# A minibinder for a Methanocella DUF2551 domain-containing protein

The binder covers two loops of this Methanocella DUF2551 domain-containing protein and their flanking helices. The surface offers an exposed backbone edge, a largely nonpolar patch and several basic side chains.

Target sequence: MDFVVNEITKRLYEYLATDVHGIRRVVLQAFVKMKSLTADTLHRMLRERGFCITLKQVTAMLGVIHSKLGILHAHKNSYDSRYEYSLKEKYEGIVRKALASI

Starting binder, 94 residues: GIPTYDDKNMNKEQLEQLIKVLELWKKGEDEDVYALVTLIDGKVIVKFTDGKSVFRIELEDITAEEWKKLSNEEKDEVIYEGGMKLAKELLAKQ

A model of the two together, with the target as the first chain:
Amino acid sequence: MDFVVNEITKRLYEYLATDVHGIRRVVLQAFVKMKSLTADTLHRMLRERGFCITLKQVTAMLGVIHSKLGILHAHKNSYDSRYEYSLKEKYEGIVRKALASI
Amino acid sequence: GIPTYDDKNMNKEQLEQLIKVLELWKKGEDEDVYALVTLIDGKVIVKFTDGKSVFRIELEDITAEEWKKLSNEEKDEVIYEGGMKLAKELLAKQ
Repeated sequence: MDFVVNEITKRLYEYLATDVHGIRRVVLQAFVKMKSLTADTLHRMLRERGFCITLKQVTAMLGVIHSKLGILHAHKNSYDSRYEYSLKEKYEGIVRKALASI
Repeated sequence: GIPTYDDKNMNKEQLEQLIKVLELWKKGEDEDVYALVTLIDGKVIVKFTDGKSVFRIELEDITAEEWKKLSNEEKDEVIYEGGMKLAKELLAKQ
């Protein structure tokens, strides 16, 4: 039980430690701030911050965070086919702590 | 930190790598290959990363004010064409 949380915490710090221009930090901050995000919303936020990245790259980034870090819920919107991602409640505090430590 | 190469100081090998990074960035398929644009003193500064290094260039044919008026698609084209032009011009001087 606590072993899984400790492993995810380790992956989270490593993910942030290898962040080159702070894009990973901005993405995780967005998840702390908002109830849920789509790739489209995140892409728009990143472009506004000066990150010249494609929607395809943002979608891939979300997939990695979901599958590799395991800190997101992924939910298919029944109204359209877009995935909505949200931060799992049990990891919100850990993510806030990791972001504050940088 | 991470090595940062400035366009004023890039050698041949770094310029060739910049061209490769620009091509990979244009494809838009690698999450570790992206650009960050900052507007400094009316200038458009672009920092590309390949996940390991940073390549910093100044776009010469556009001002920050002109940049702000561009769509995302126009911004990407200006970056690609301006970056490729600059890299090729600097290579020719090697």

Binder A35 and V37 form backbone hydrogen bonds with target C52 and G50, while neighboring strands, loops and helices supply further contacts. All structures here are computed, and every effect on binding is a prediction drawn from them, not a measurement. Each variant is built on and compared with the incumbent, the best design so far. Replacements are always in the binder.

## K to L at position 47, F to L at position 48

Introduced into the binder, these replacements leave predicted affinity about the same. L47 touches target H21 as lysine does and adds a backbone hydrogen bond, while position 48 loses only a marginal contact. The starting design remains the incumbent.

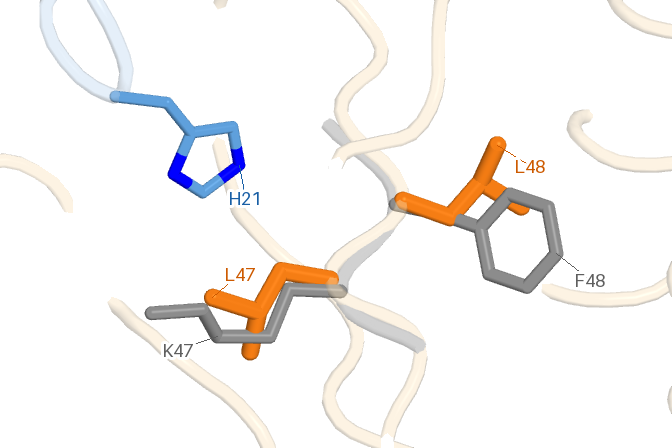
K to L at position 47 and F to L at position 48 near target H21, with old side chains gray, new ones orange and target residues blue. In every panel, a dashed line is a polar contact in that particular model; the text follows the consensus of the predictions, so the two can differ.

## E to D at position 29, L to M at position 36

Taken together, these replacements appear to disfavor modeled binding. D29 keeps the salt bridge to target K56, but M36 loses target G50, suggesting that branched leucine fits this loop better than flexible methionine. Neither is kept.

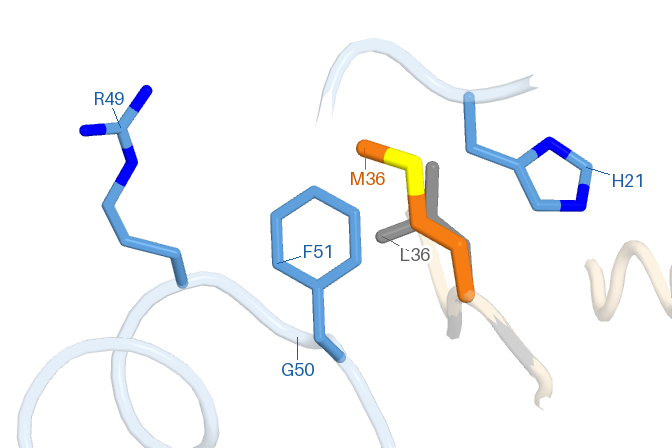
L to M at position 36, near target H21, G50 and F51.

## T to L at position 49, D to Q at position 76

The predicted effect of this pair is strongly unfavorable. In the incumbent, T49 rests against target V20 and H21, and D76 pairs with target R47. Removing that charge may matter, but the variant cannot be placed reliably, so its contacts are unknown. The incumbent stands.

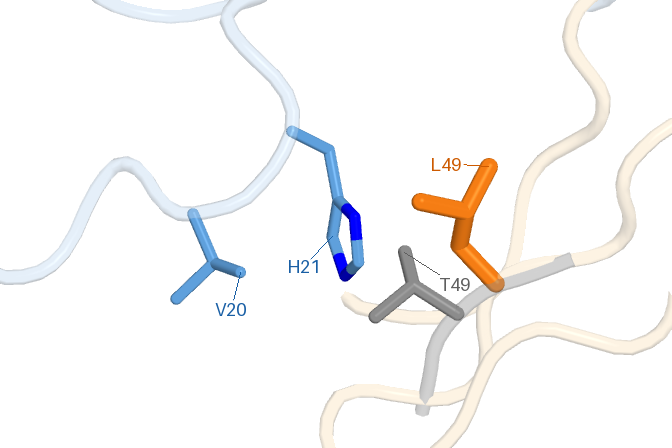
T to L at position 49, with target V20 and H21.

## G to Y at position 51, K to E at position 75

If these replacements are made, binding is expected to be poorer. Y51 gains packing against target V20, and E75 a salt bridge to target R47. These added contacts do not explain the decline, and both replacements are dropped.

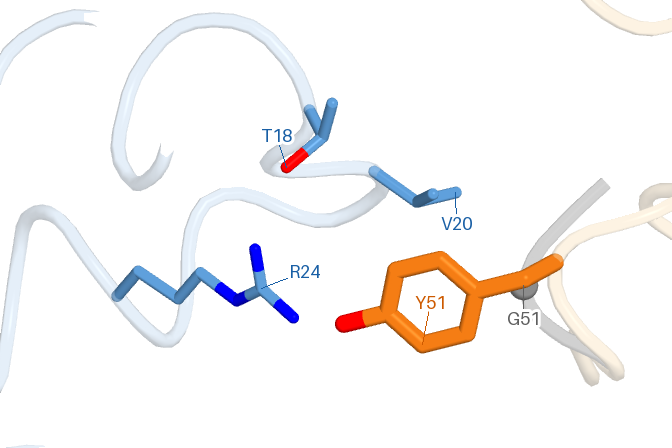
G to Y at position 51, near target T18, V20 and R24.

## A to Y at position 35, D to W at position 76

This pair is worth a look because it greatly impairs predicted binding. No dependable binding geometry emerges. Tyrosine might crowd the backbone pairing with target C52, and tryptophan cannot form a salt bridge to target R47. Neither is retained.

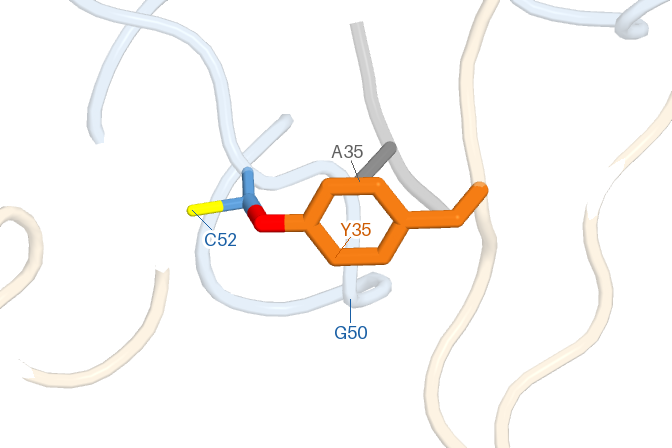
A to Y at position 35, with target G50 and C52.

## E to R at position 29, Y to N at position 34

For these replacements, the computed consequence is that binding worsens. Charge reversal removes the salt bridge to target K56, and small, polar N34 gives up the ring's packing against target H21, I23, F51 and I53. The binder's loop also loses backbone hydrogen bonds to target T54 and Q57. The incumbent stays.

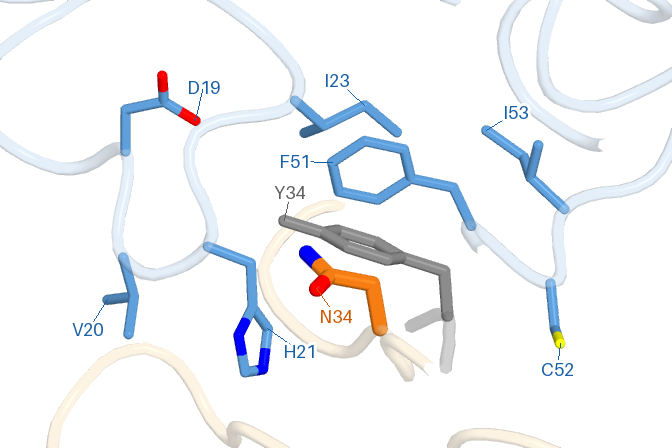
Y to N at position 34, near target H21, I23, F51 and I53.

## Y to F at position 34, N to D at position 72

Introduced into the binder, this pair gives improved predicted affinity. F34 keeps the ring's contacts and adds target V20. D72 trades hydrogen bonds to target R47 for a salt bridge, although binder D32 loses its bridge to target R24. Shedding a hydroxyl in a nonpolar patch or adding a complementary charge could each help. This variant becomes the incumbent.

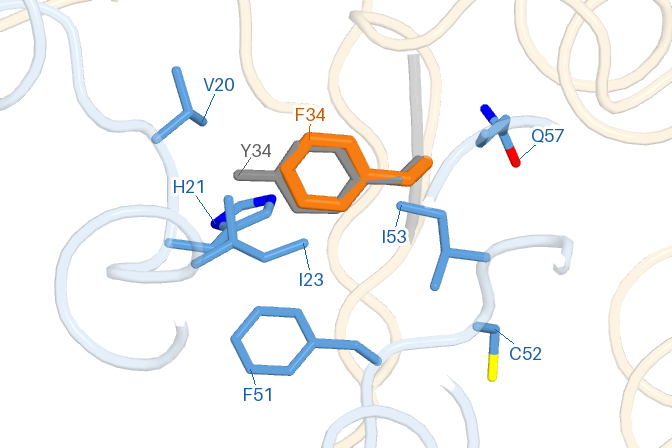
Y to F at position 34, near target V20, H21, I23, F51 and I53.

## D to E at position 32, L to S at position 36, I to L at position 79

Taken as a set, these replacements appear to weaken modeled binding. Small, polar S36 reaches target F51 but no longer H21 or G50, and binder F34 and T49 lose target V20. Contacts at positions 32 and 79 are unchanged, making serine the likeliest cause. The set is discarded.

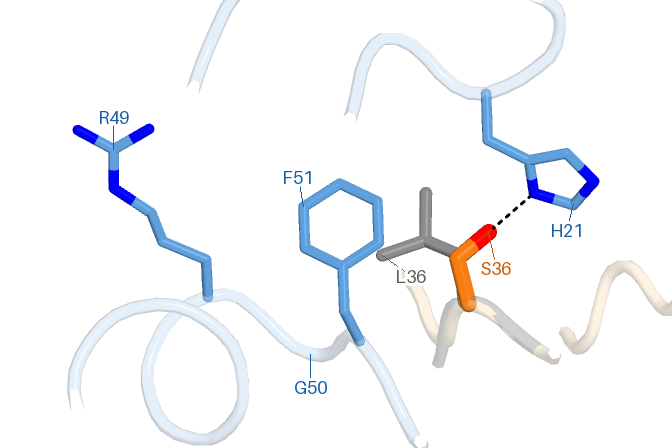
L to S at position 36, near target H21, G50 and F51.

## G to N at position 28, E to R at position 31, A to V at position 35

The computed effect of this trio is highly unfavorable. V35 preserves the backbone pairing, and R31 gains a backbone hydrogen bond to target Q57. However, position 28 loses its bond to target T54, and binder D30 and V33 lose theirs to target Q57, suggesting a rearranged loop. None is adopted.

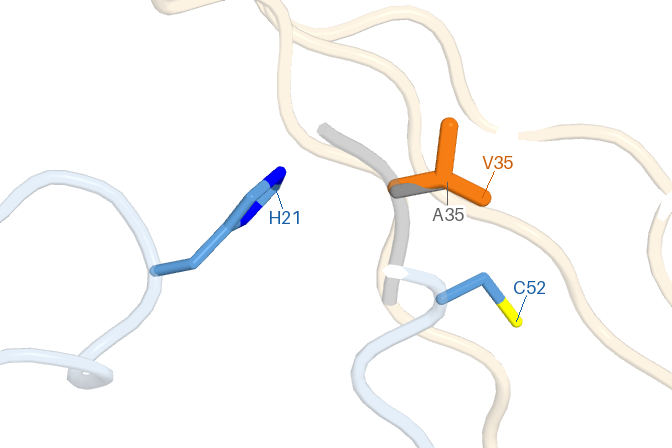
A to V at position 35, near target H21 and C52.

## G to N at position 28, E to A at position 29, V to L at position 54

If these three are made, binding is expected to be much poorer. N28 touches target T54 without the backbone hydrogen bond, A29 makes no lasting contact, and L54 loses target H21. Glycine may permit a loop shape that asparagine resists, though its role is not isolated. The incumbent stands.

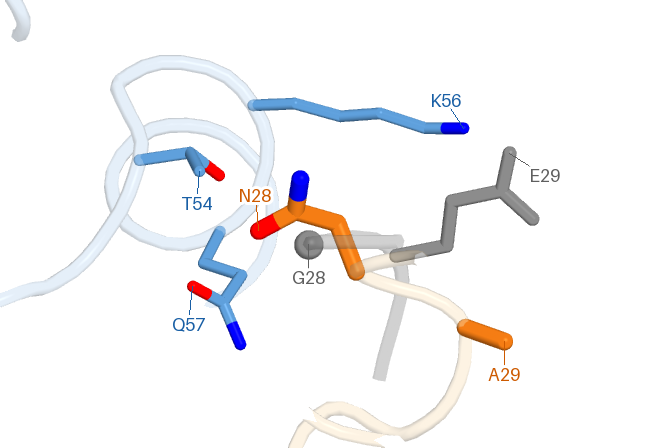
G to N at position 28 and E to A at position 29, near target T54, K56 and Q57.

## L to E at position 24, E to M at position 31, T to V at position 38

This combination merits a look because it improves predicted binding. Where glutamate only grazes the target, M31 lies against target A60, M61 and V64, a nonpolar helix face suited to methionine. That is a plausible source of the gain, although positions 24 and 38, which lack stable target contacts, could contribute indirectly. All three pass into the new incumbent.

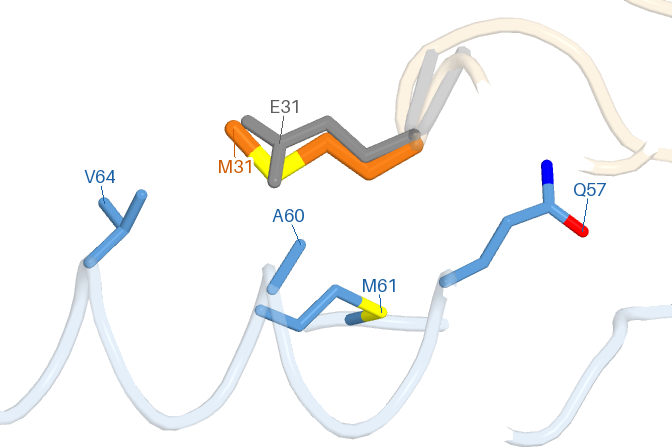
E to M at position 31, near target A60, M61 and V64.

## L to A at position 36, V to R at position 54, I to L at position 79

For this set, the modeled consequence is that binding worsens sharply. Binder positions 36, 47 and 54 all lose target H21, while L79 still meets target C52. Uncovering the histidine may outweigh a new salt bridge from binder D72 to target R44. The incumbent stays.

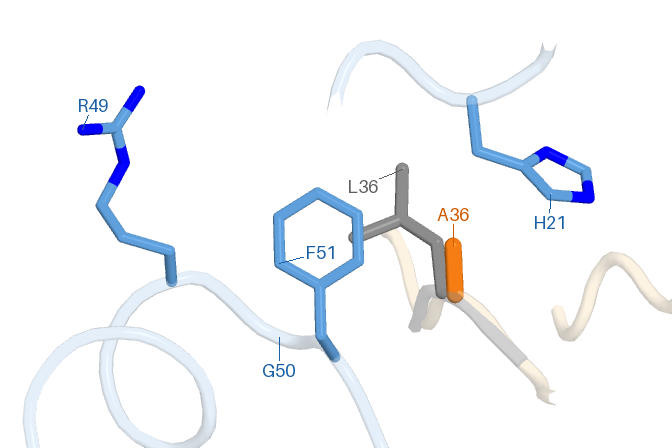
L to A at position 36, near target H21, G50 and F51.

## G to W at position 28, D to L at position 30, D to T at position 72

Introduced together, these replacements severely compromise predicted affinity. L30 keeps its backbone bond to target Q57. W28 spreads over target C52, I53 and T54 but forfeits the hydrogen bond to T54, and neutral T72 loses the salt bridge to target R47. The extra packing apparently cannot compensate, and none is kept.

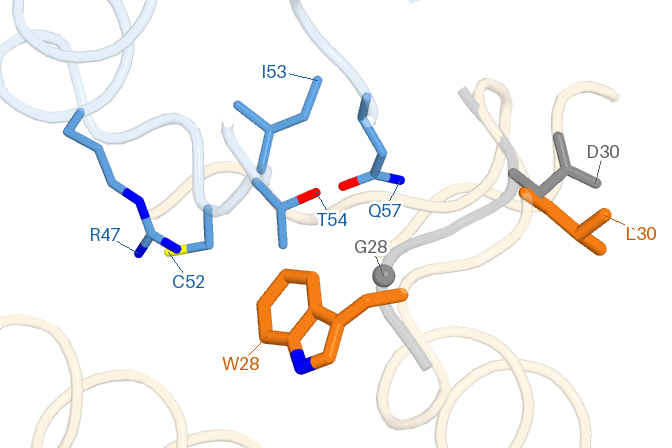
G to W at position 28 and D to L at position 30, near target C52, I53, T54 and Q57.

## T to H at position 49, D to W at position 72

Taken together, these two appear to disfavor modeled binding strongly. H49 retains threonine's partners, whereas W72 touches target H43 and R47 without a salt bridge. Binder L36 and K47 also lose interactions with target H21. Lost charge and added bulk may both contribute. The variant is dropped.

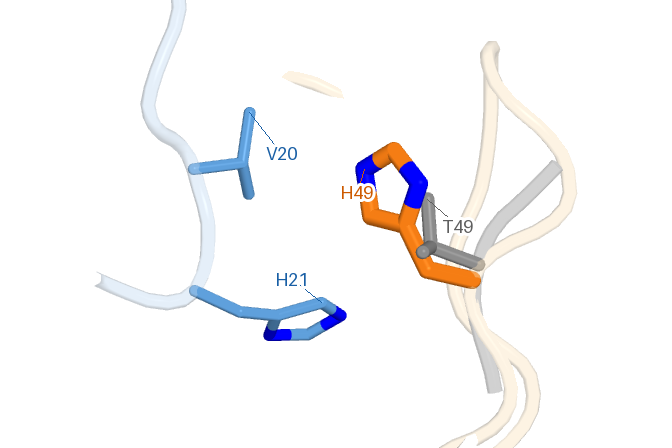
T to H at position 49, near target V20 and H21.

## E to T at position 29, F to M at position 34, F to S at position 48

The predicted effect of this set is unfavorable. T29 loses the salt bridge to target K56, M34 loses target V20, and the binder loop's hydrogen bonds shift. F48 hardly reaches the target, so serine there may act through the binder's fold. The incumbent stands.

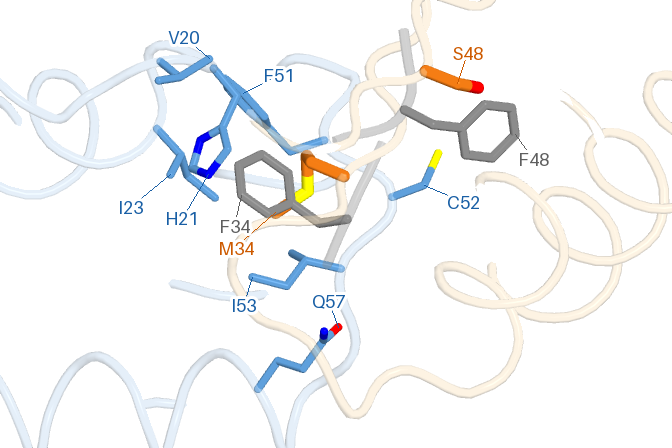
F to M at position 34 and F to S at position 48, near target V20, H21, I23 and F51.

## M to W at position 31, F to M at position 34, D to E at position 72

If these replacements are made, binding is expected to be far poorer. W31 misses target M61, and M34 loses target V20, F51 and I53. E72 keeps the charge but not the salt bridge to target R47, hinting that side-chain length matters too. None is carried forward.

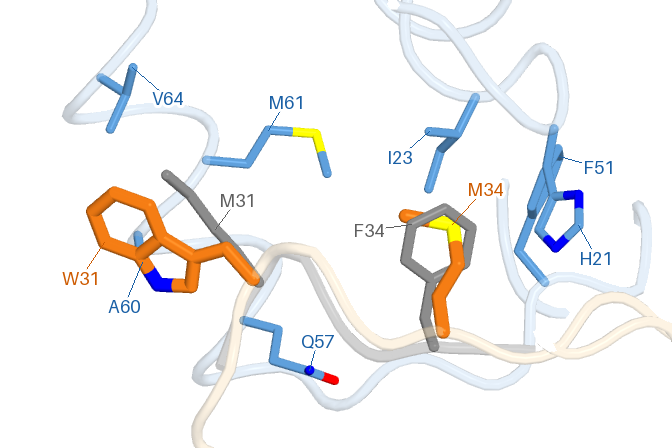
M to W at position 31 and F to M at position 34, near target H21, I23, F51, A60, M61 and V64.

## The best design and what the target favors

The best design carries E24, M31, F34, V38 and D72. It is predicted to bind far better than the starting design, with a confidently modeled interface.

Final sequence: GIPTYDDKNMNKEQLEQLIKVLEEWKKGEDMDVFALVVLIDGKVIVKFTDGKSVFRIELEDITAEEWKKLSDEEKDEVIYEGGMKLAKELLAKQ

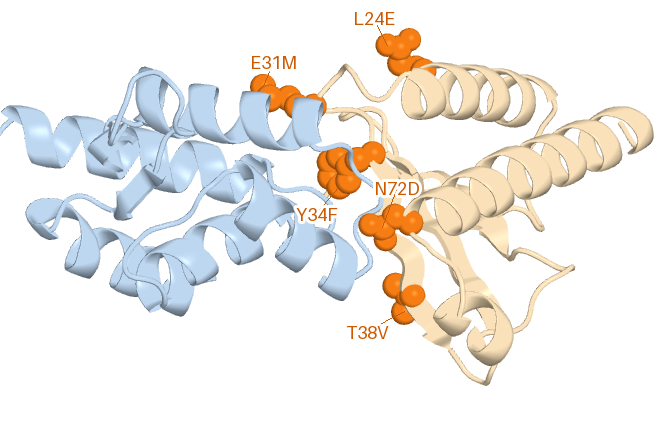
The final complex, with the target pale blue, the binder pale orange and side chains that differ from the start as orange spheres.

The predictions favor a binder strand that pairs with target G50 and C52 and presents nonpolar side chains: phenylalanine at position 34 for the patch around target I23, F51 and I53, and leucine at 36 to help binder K47, T49 and V54 surround target H21. They also favor methionine at 31 against the nonpolar helix face, glutamate at 29 for target K56, and aspartates at 72 and 76 for target R47.

Because replacements come in groups, these individual preferences remain inferences. The modeled results argue against shrinking position 36, removing the ring at 34, enlarging 35 or 49, neutralizing the acids that face target R47, or replacing G28, whose loop hydrogen-bonds to target T54 and Q57. New contacts appear most useful when this backbone network stays intact.